We start with an antibody Fv, the paired variable domains of a heavy chain (HC) and a light chain (LC), set against citrate lyase acyl carrier protein from Eubacteriales.

The starting design: VH: QVQLQESGPGLVKPSQTLSLTCSFSGFSLSSSDYELGWIRQPSGKGLEWLAYIDWEGETAYNPSLKSRLTISKDTSKNQVSLKITSVTAADTAVYFCARSISIRFDYWGQGTLVTVSS VL: DIQMTQSTSSLSASVGDRVTITCRASQRINNALAWYQQKPGKAVKLLIYYAKRLESGVPSRFSGSGSGTDYTLTISSLQQEDFATYFCQQKFGLTFTFGQGTKLEIK

The target, possibly a single domain of the protein: MRMTGHAGFDKPQDCSVTVTLRDAGGVEIFLQSKQEKLFGGAIRSCAESCLEELGVENALVEIQDYGCLDFAIRARLKTAVRRARGAEHG

This is the structural model for those sequences.
Amino acid sequence: MRMTGHAGFDKPQDCSVTVTLRDAGGVEIFLQSKQEKLFGGAIRSCAESCLEELGVENALVEIQDYGCLDFAIRARLKTAVRRARGAEHG
Amino acid sequence: QVQLQESGPGLVKPSQTLSLTCSFSGFSLSSSDYELGWIRQPSGKGLEWLAYIDWEGETAYNPSLKSRLTISKDTSKNQVSLKITSVTAADTAVYFCARSISIRFDYWGQGTLVTVSS
Amino acid sequence: DIQMTQSTSSLSASVGDRVTITCRASQRINNALAWYQQKPGKAVKLLIYYAKRLESGVPSRFSGSGSGTDYTLTISSLQQEDFATYFCQQKFGLTFTFGQGTKLEIK
Repeated sequence: MRMTGHAGFDKPQDCSVTVTLRDAGGVEIFLQSKQEKLFGGAIRSCAESCLEELGVENALVEIQDYGCLDFAIRARLKTAVRRARGAEHG
Repeated sequence: QVQLQESGPGLVKPSQTLSLTCSFSGFSLSSSDYELGWIRQPSGKGLEWLAYIDWEGETAYNPSLKSRLTISKDTSKNQVSLKITSVTAADTAVYFCARSISIRFDYWGQGTLVTVSS
Repeated sequence: DIQMTQSTSSLSASVGDRVTITCRASQRINNALAWYQQKPGKAVKLLIYYAKRLESGVPSRFSGSGSGTDYTLTISSLQQEDFATYFCQQKFGLTFTFGQGTKLEIK
């Protein structure tokens, strides 16, 4: 069963983060950011580090970055993972 | 099974407000990961995104139409509604509701035709 | 705003043919692109997202490729049921925009 969690919204200075937990395939990160050429590696490393800390081994991770800071990306990612694991929105 | 069904008036007179309802089943907007949106298609033409609404009530609108659009939800009825004010013949189209996730619309309704005519 | 252009409005092919449909973005979109199939009287169906990832339940004869501004949908061996109109769609910015569509007619 696919379990999906989301945090954030498509607006300036925010990011939208969606995590779909999977049975296999490792962690696959799709990043959309206007900053990708300069900071894409750093954003991906930040996300990978966060996922490792959360014990996420197999997931599709989708990030739409509209000018979000690294700590906000981590916060959105943690929330999305919690929600994908069955936590309620509230 | 995820299902979405549009309902609308069929025919609307110019200058009136068009009201559409999307009824859905097989998921809840109180789930953590889905939004519902509206897309339209004039006859023989392409698709135009109108709006979406998430589980918290956050909304996004196509900027070219924003002043005339209102999207709302009724989670107790599993319904999302769209209103378009001051309609003209240019608003004649098939109207689709669709479930969005991340960058895509993964389930669509079959659409409902709305004709704006005197 | 980001415009999506499908330069071919219609094309014809035979069952068994390899078919490609192209889509161009007005700026780079980092693979934030989806492909849809639309048949008359049927709900629109998601085929491909993130340019290359096949949606669950979609036949493996469908594939996506491309990067930057240029993207393609390929049907490796055309089937009778693949007669449809195909749309690309981007979501790199804050709005969704769609290509004009390519109608695939089977000879």

Every structure and binding effect here, however believable, is computed rather than measured. Numbering runs sequentially along each chain. Binder residues carry HC or LC, and the other numbered residues are the target's.

In the middle of the interface, HC Ser102, HC Arg104 and LC Tyr50 gather around a target strand bearing Glu62 and Gln64. The second HC binding loop surrounds Phe9, while the third LC loop reaches Asp10, Tyr66 and the stretch from Gln32 to Lys34. Each mutant is made from the best design so far and compared with it.

## LC A32G

LC Ala32, in the first LC loop, rests against Gln32. Removing its methyl group is predicted to improve binding. The glycine only grazes Gln32, but the backbone of LC Ile29 gains a hydrogen bond to that residue, while LC Arg53 loses contact with Leu60. The extra room may let the loop settle more comfortably. We carry this substitution forward.

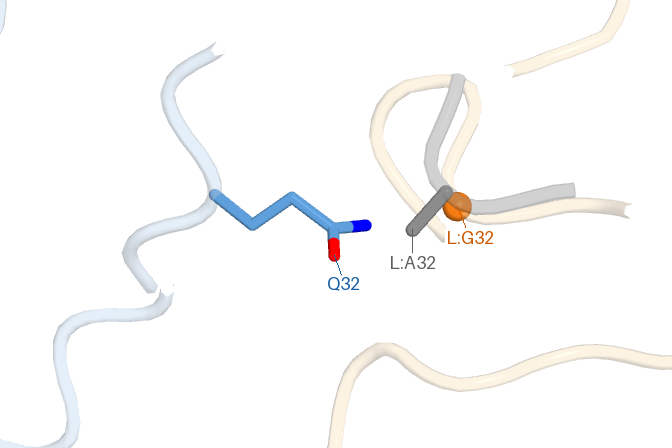
LC A32G beside Gln32, with the old side chain in gray, the new in orange and target residues in blue. In every panel, a dashed line is a polar contact in that particular model; only those that persist from model to model count as bonds in the text.

## HC S102G

In the third HC loop, HC Ser102 hydrogen-bonds to Glu62 and Gln64. Glycine here is predicted to impair binding severely, and the antibody has no dependable placement on the target. Losing the hydroxyl probably removes an anchor, and glycine may also loosen the loop.

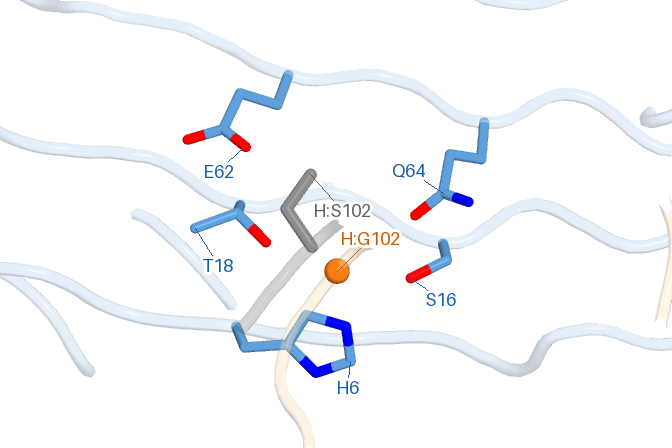
HC S102G with target His6, Ser16, Thr18, Glu62 and Gln64.

## LC Y50K

LC Tyr50, in the second LC loop, lies against Phe30, Gln32 and Glu62, and now hydrogen-bonds to Glu62 and Gln64. The lysine substitution is predicted to impair binding greatly, leaving the complex's arrangement uncertain. Lysine could in principle pair with glutamate, but a flexible chain seems a poor replacement for a broad ring tipped with a hydroxyl.

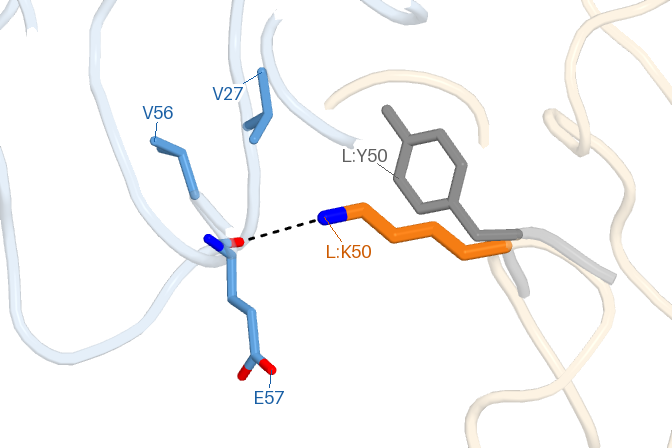
LC Y50K, with the old binder laid onto the new pose, near target Val27, Val56 and Glu57.

## LC G32R

We return to LC Gly32, which just brushes Gln32, and put in arginine. This is predicted to impair binding sharply, and no reliable pose emerges. Since glycine also outperforms alanine, the likely problem is lack of space.

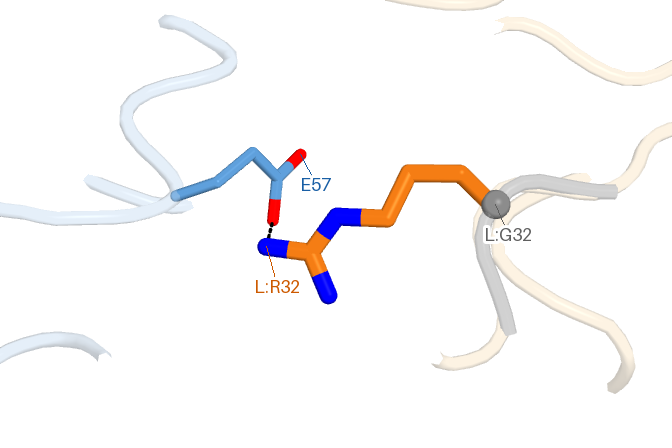
LC G32R near target Glu57, with the old binder superimposed on the new pose.

## HC S102Y

Tyrosine replaces HC Ser102, the hydrogen-bonding partner of Glu62 and Gln64. The change is predicted to impair binding heavily, with no trustworthy set of contacts to inspect. Tyrosine has a hydroxyl too, but presumably holds it too far out, on a ring too large for the site.

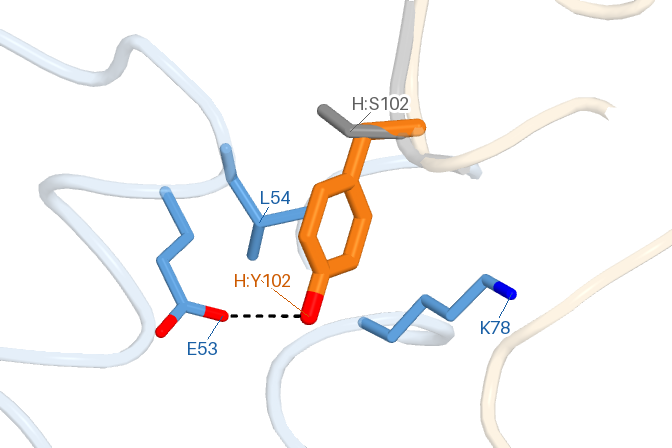
HC S102Y, with the old binder overlaid on the new pose, beside target Glu53, Leu54 and Lys78.

## HC S102N

Next, HC Ser102 becomes asparagine, offering Glu62 and Gln64 an amide in place of a hydroxyl. Asparagine is predicted to impair binding drastically, and the antibody's position is again in doubt. Polarity alone appears insufficient, with the length and geometry of the side chain mattering as well.

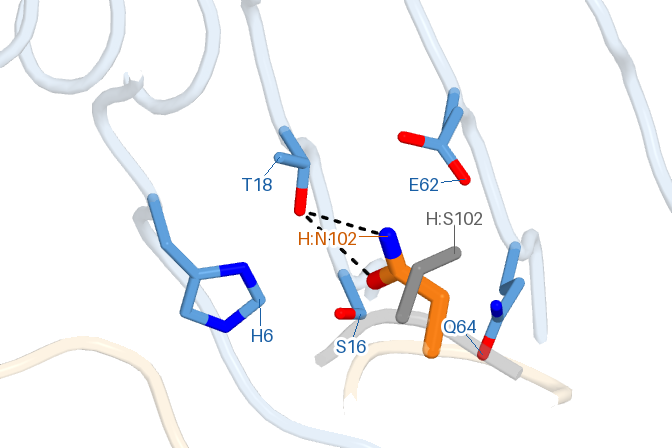
HC S102N among target His6, Ser16, Thr18, Glu62 and Gln64.

## HC R104Y

Further along that loop, HC Arg104 forms a salt bridge with Glu62. Exchanging it for tyrosine is predicted to impair binding by a wide margin. The pose is too uncertain to interpret, but a neutral ring plausibly deprives Glu62 of an important counter-charge.

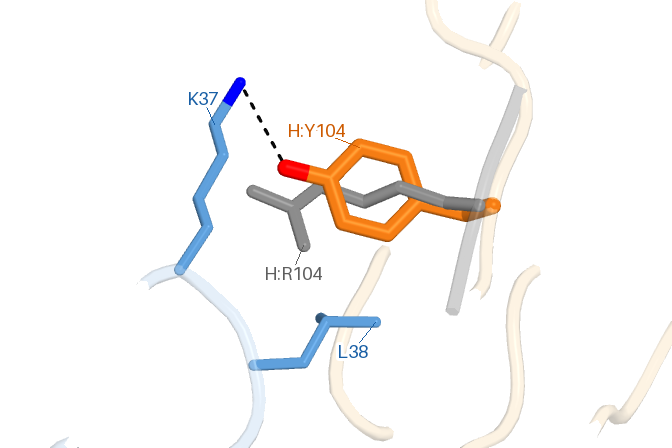
HC R104Y near target Lys37 and Leu38, with the old binder fitted onto the new pose.

## HC S32W

HC Ser32, in the first HC loop, touches Arg83 on a target helix. Tryptophan in its place is predicted to impair binding. The ring keeps that contact and reaches His6, Glu88 and His89, yet LC Tyr50 loses its hydrogen bond to Glu62. Added contact at the edge may come at the expense of the central fit.

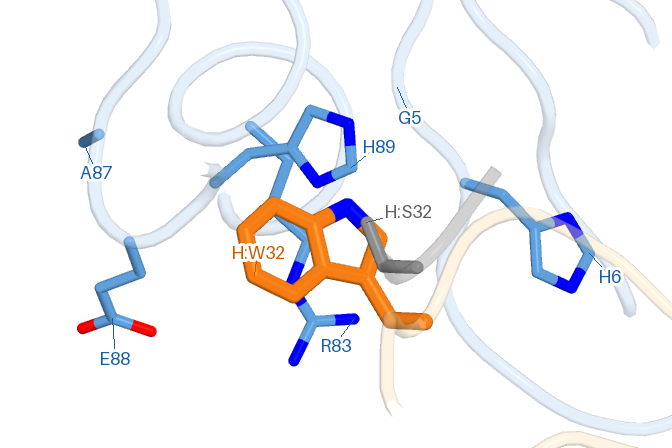
HC S32W with target residues including His6, Arg83, Glu88 and His89.

## HC S102T

Threonine adds a methyl group beside the hydroxyl that HC Ser102 presents to Glu62 and Gln64. It is predicted to impair binding, though less than the earlier replacements here. The hydrogen bond to Glu62 survives, but the one to Gln64 goes, and threonine meets Thr18 as HC Ile101 loses it. A short hydroxyl side chain seems to preserve the pose, while branching disturbs the details.

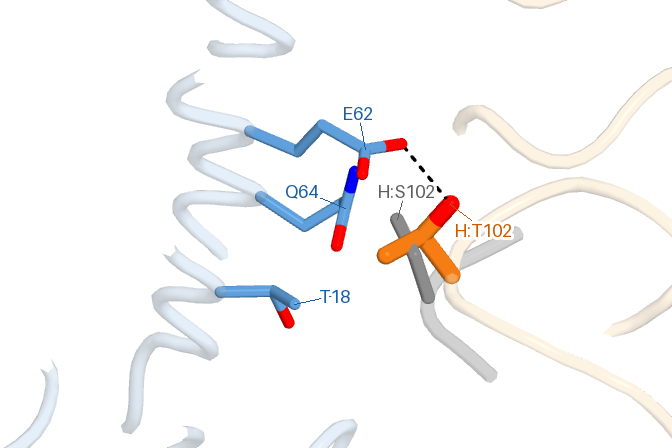
HC S102T against target Thr18, Glu62 and Gln64.

## LC K91Y

In the third LC loop, LC Lys91 makes a salt bridge with Asp10 and hydrogen-bonds to Tyr66, while its backbone bonds to Gln32. Tyrosine is predicted to impair binding profoundly, and no convincing arrangement results. Lost charge pairing with Asp10 is a likely cause, perhaps compounded by the ring's bulk.

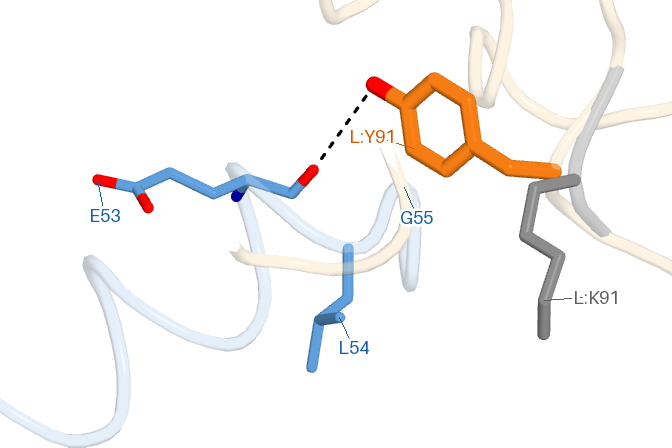
LC K91Y, with the old binder placed on the new pose, near target Glu53, Leu54 and Gly55.

## LC L94I

Nearby, LC Leu94 nestles among Asp10, Lys11, Pro12 and Tyr66. Switching to its isomer, isoleucine, is predicted to impair binding. It retains only the contact with Asp10, although the LC Gly93 backbone gains a hydrogen bond to Tyr66. Branching closer to the backbone apparently fills this spot less well.

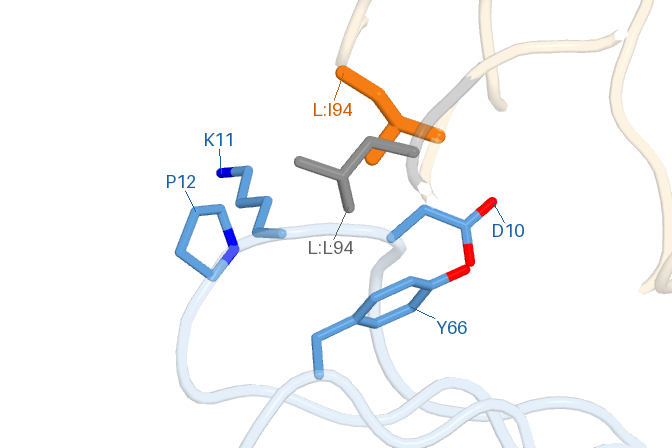
LC L94I with target Asp10, Lys11, Pro12 and Tyr66.

## HC E58I

HC Glu58, in the second HC loop, leans on Phe9. Replacing it with hydrophobic isoleucine is predicted to impair binding. Isoleucine still touches Phe9, so the local contact doesn't explain the result. Elsewhere, hydrogen bonds appear at His6 and Tyr66, while those from LC Ile29 to Gln32 and LC Tyr50 to Glu62 disappear.

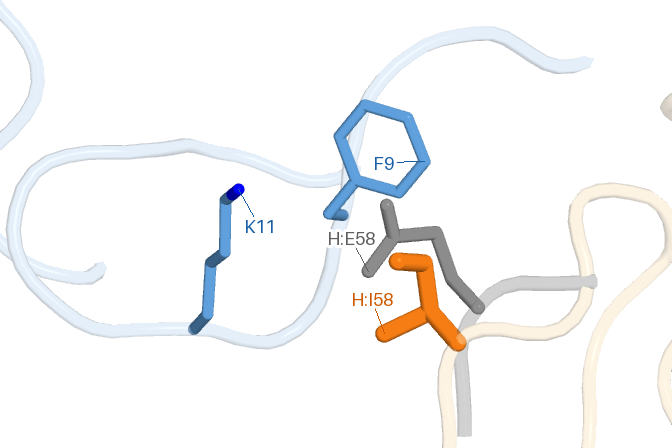
HC E58I beside target Phe9 and Lys11.

## LC F92D

LC Phe92, in the third LC loop, spreads across Gln32, Ser33 and Lys34. An aspartate there is predicted to impair binding. It forms a salt bridge with Lys34 but gives up the ring's packing, and the hydrogen bonds from HC Tyr52 to Asp10 and LC Asn30 to Glu36 vanish. The charge pair probably cannot repay those losses.

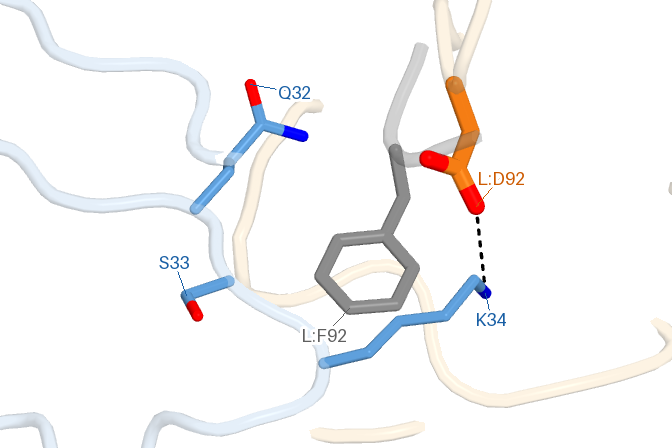
LC F92D along target Gln32, Ser33 and Lys34.

## LC N30R

From the first LC loop, LC Asn30 hydrogen-bonds to Glu36 and the backbone of Ser33. Making it arginine is predicted to impair binding. A salt bridge forms with Glu36, but the bond to Ser33 is lost, as is that between LC Tyr50 and Glu62. The shorter amide may simply fit this polar patch better.

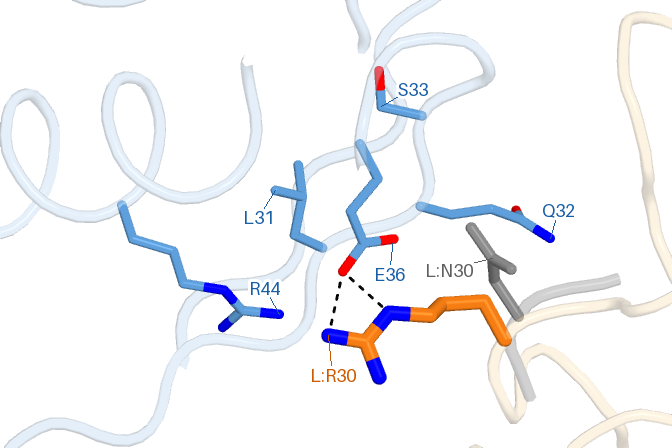
LC N30R with target residues including Gln32, Ser33 and Glu36.

## HC S100R

HC Ser100, in the third HC loop, has no lasting contact with the target. Arginine at this position is predicted to improve binding greatly. It makes a salt bridge with Asp10, already a partner of LC Lys91, although the LC Ile29 backbone bond to Gln32 drops out. The gain likely comes from reaching an acidic group from a previously unused position. This mutant, which retains LC A32G, becomes the best design so far.

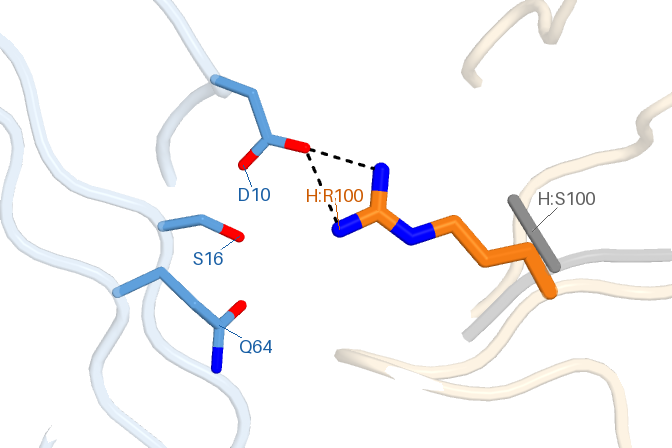
HC S100R with target Asp10, Ser16 and Gln64.

## HC D33V

HC Asp33, in the first HC loop, only skims Thr4, Gly5 and His6. The valine substitution is predicted to improve binding. Valine sits against Thr4 and Gly5, and neighbouring HC Ser32 gains packing and backbone hydrogen bonding with His6. HC Ser102 loses its packing against Glu62 but keeps its hydrogen bonds. An uncharged, branched residue may help the loop lie along this target strand. We keep this substitution too.

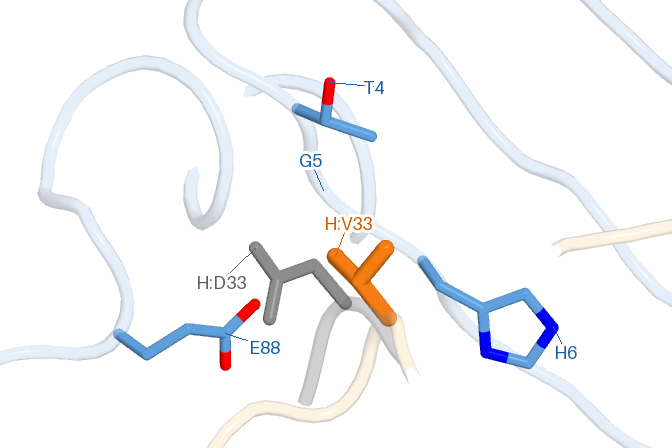
HC D33V beside target Thr4, Gly5, His6 and Glu88.

## HC S32R

HC Ser32 now hydrogen-bonds with His6 and touches both His6 and Arg83. With arginine there, predicted binding is essentially unchanged. The His6 contacts go, and the new side chain lies against Arg83 despite their like charges. These contacts don't explain why the substitution is tolerated, and serine stays.

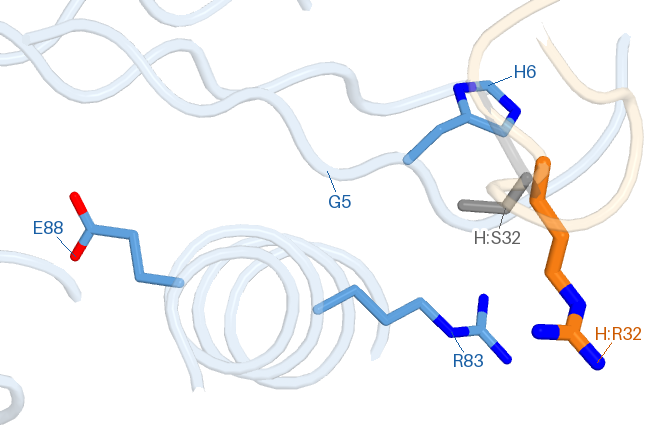
HC S32R with target Gly5, His6, Arg83 and Glu88.

## HC S30T

In the same loop, HC Ser30 makes no consistent contact with the target. Threonine is predicted to leave binding about the same. It finds no stable partner either, which probably accounts for the result, and we do not carry it forward.

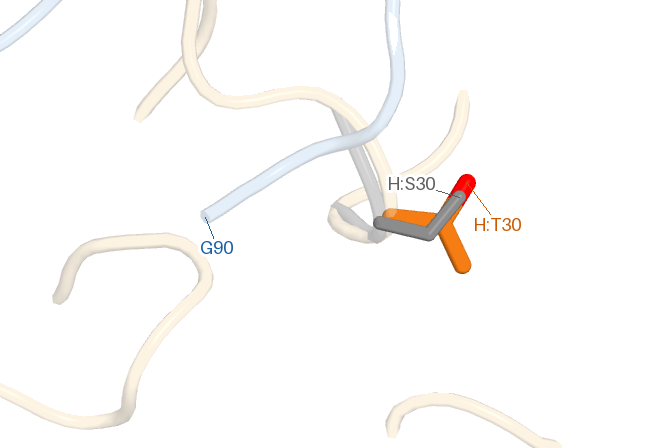
HC S30T with target Gly90.

## What the predictions favor

The best design overall combines LC A32G, HC S100R and HC D33V: VH: QVQLQESGPGLVKPSQTLSLTCSFSGFSLSSSVYELGWIRQPSGKGLEWLAYIDWEGETAYNPSLKSRLTISKDTSKNQVSLKITSVTAADTAVYFCARRISIRFDYWGQGTLVTVSS VL: DIQMTQSTSSLSASVGDRVTITCRASQRINNGLAWYQQKPGKAVKLLIYYAKRLESGVPSRFSGSGSGTDYTLTISSLQQEDFATYFCQQKFGLTFTFGQGTKLEIK

Together, these substitutions are predicted to improve binding greatly over the start, and the interface is modelled with confidence.

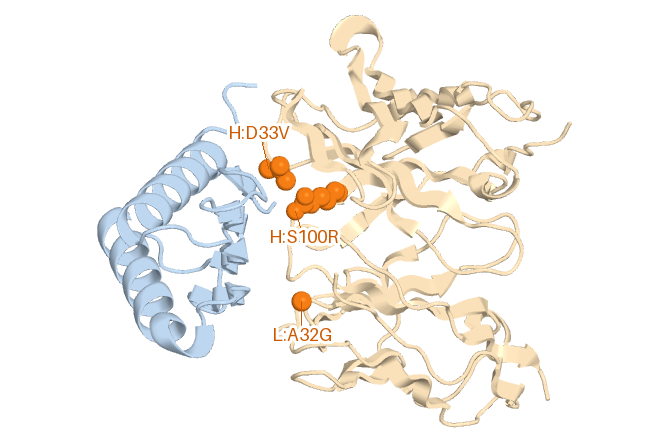
The whole final complex, with the target pale blue, the binder pale orange and side chains that differ from the start as orange spheres.

The predictions favor a binder organized around the target's acidic residues. Asp10 takes positive charges from HC Arg100 and LC Lys91, and Glu62 takes one from HC Arg104. Glu62 and Gln64 also favor the small, unbranched hydroxyl side chain of HC Ser102 and the ring and hydroxyl of LC Tyr50.

Around that core, shape appears to matter most: glycine at LC 32, valine at HC 33 against Thr4 and Gly5, phenylalanine at LC 92, leucine at LC 94 and a short amide at LC 30.

The predictions argue against replacing the central charges with aromatic rings, crowding LC 32, altering HC Ser102, or placing tryptophan at HC 32 or isoleucine at HC 58. They also discourage trading established packing or hydrogen bonds for a salt bridge. The new charge pair they favor comes from a position that had no steady contact to lose.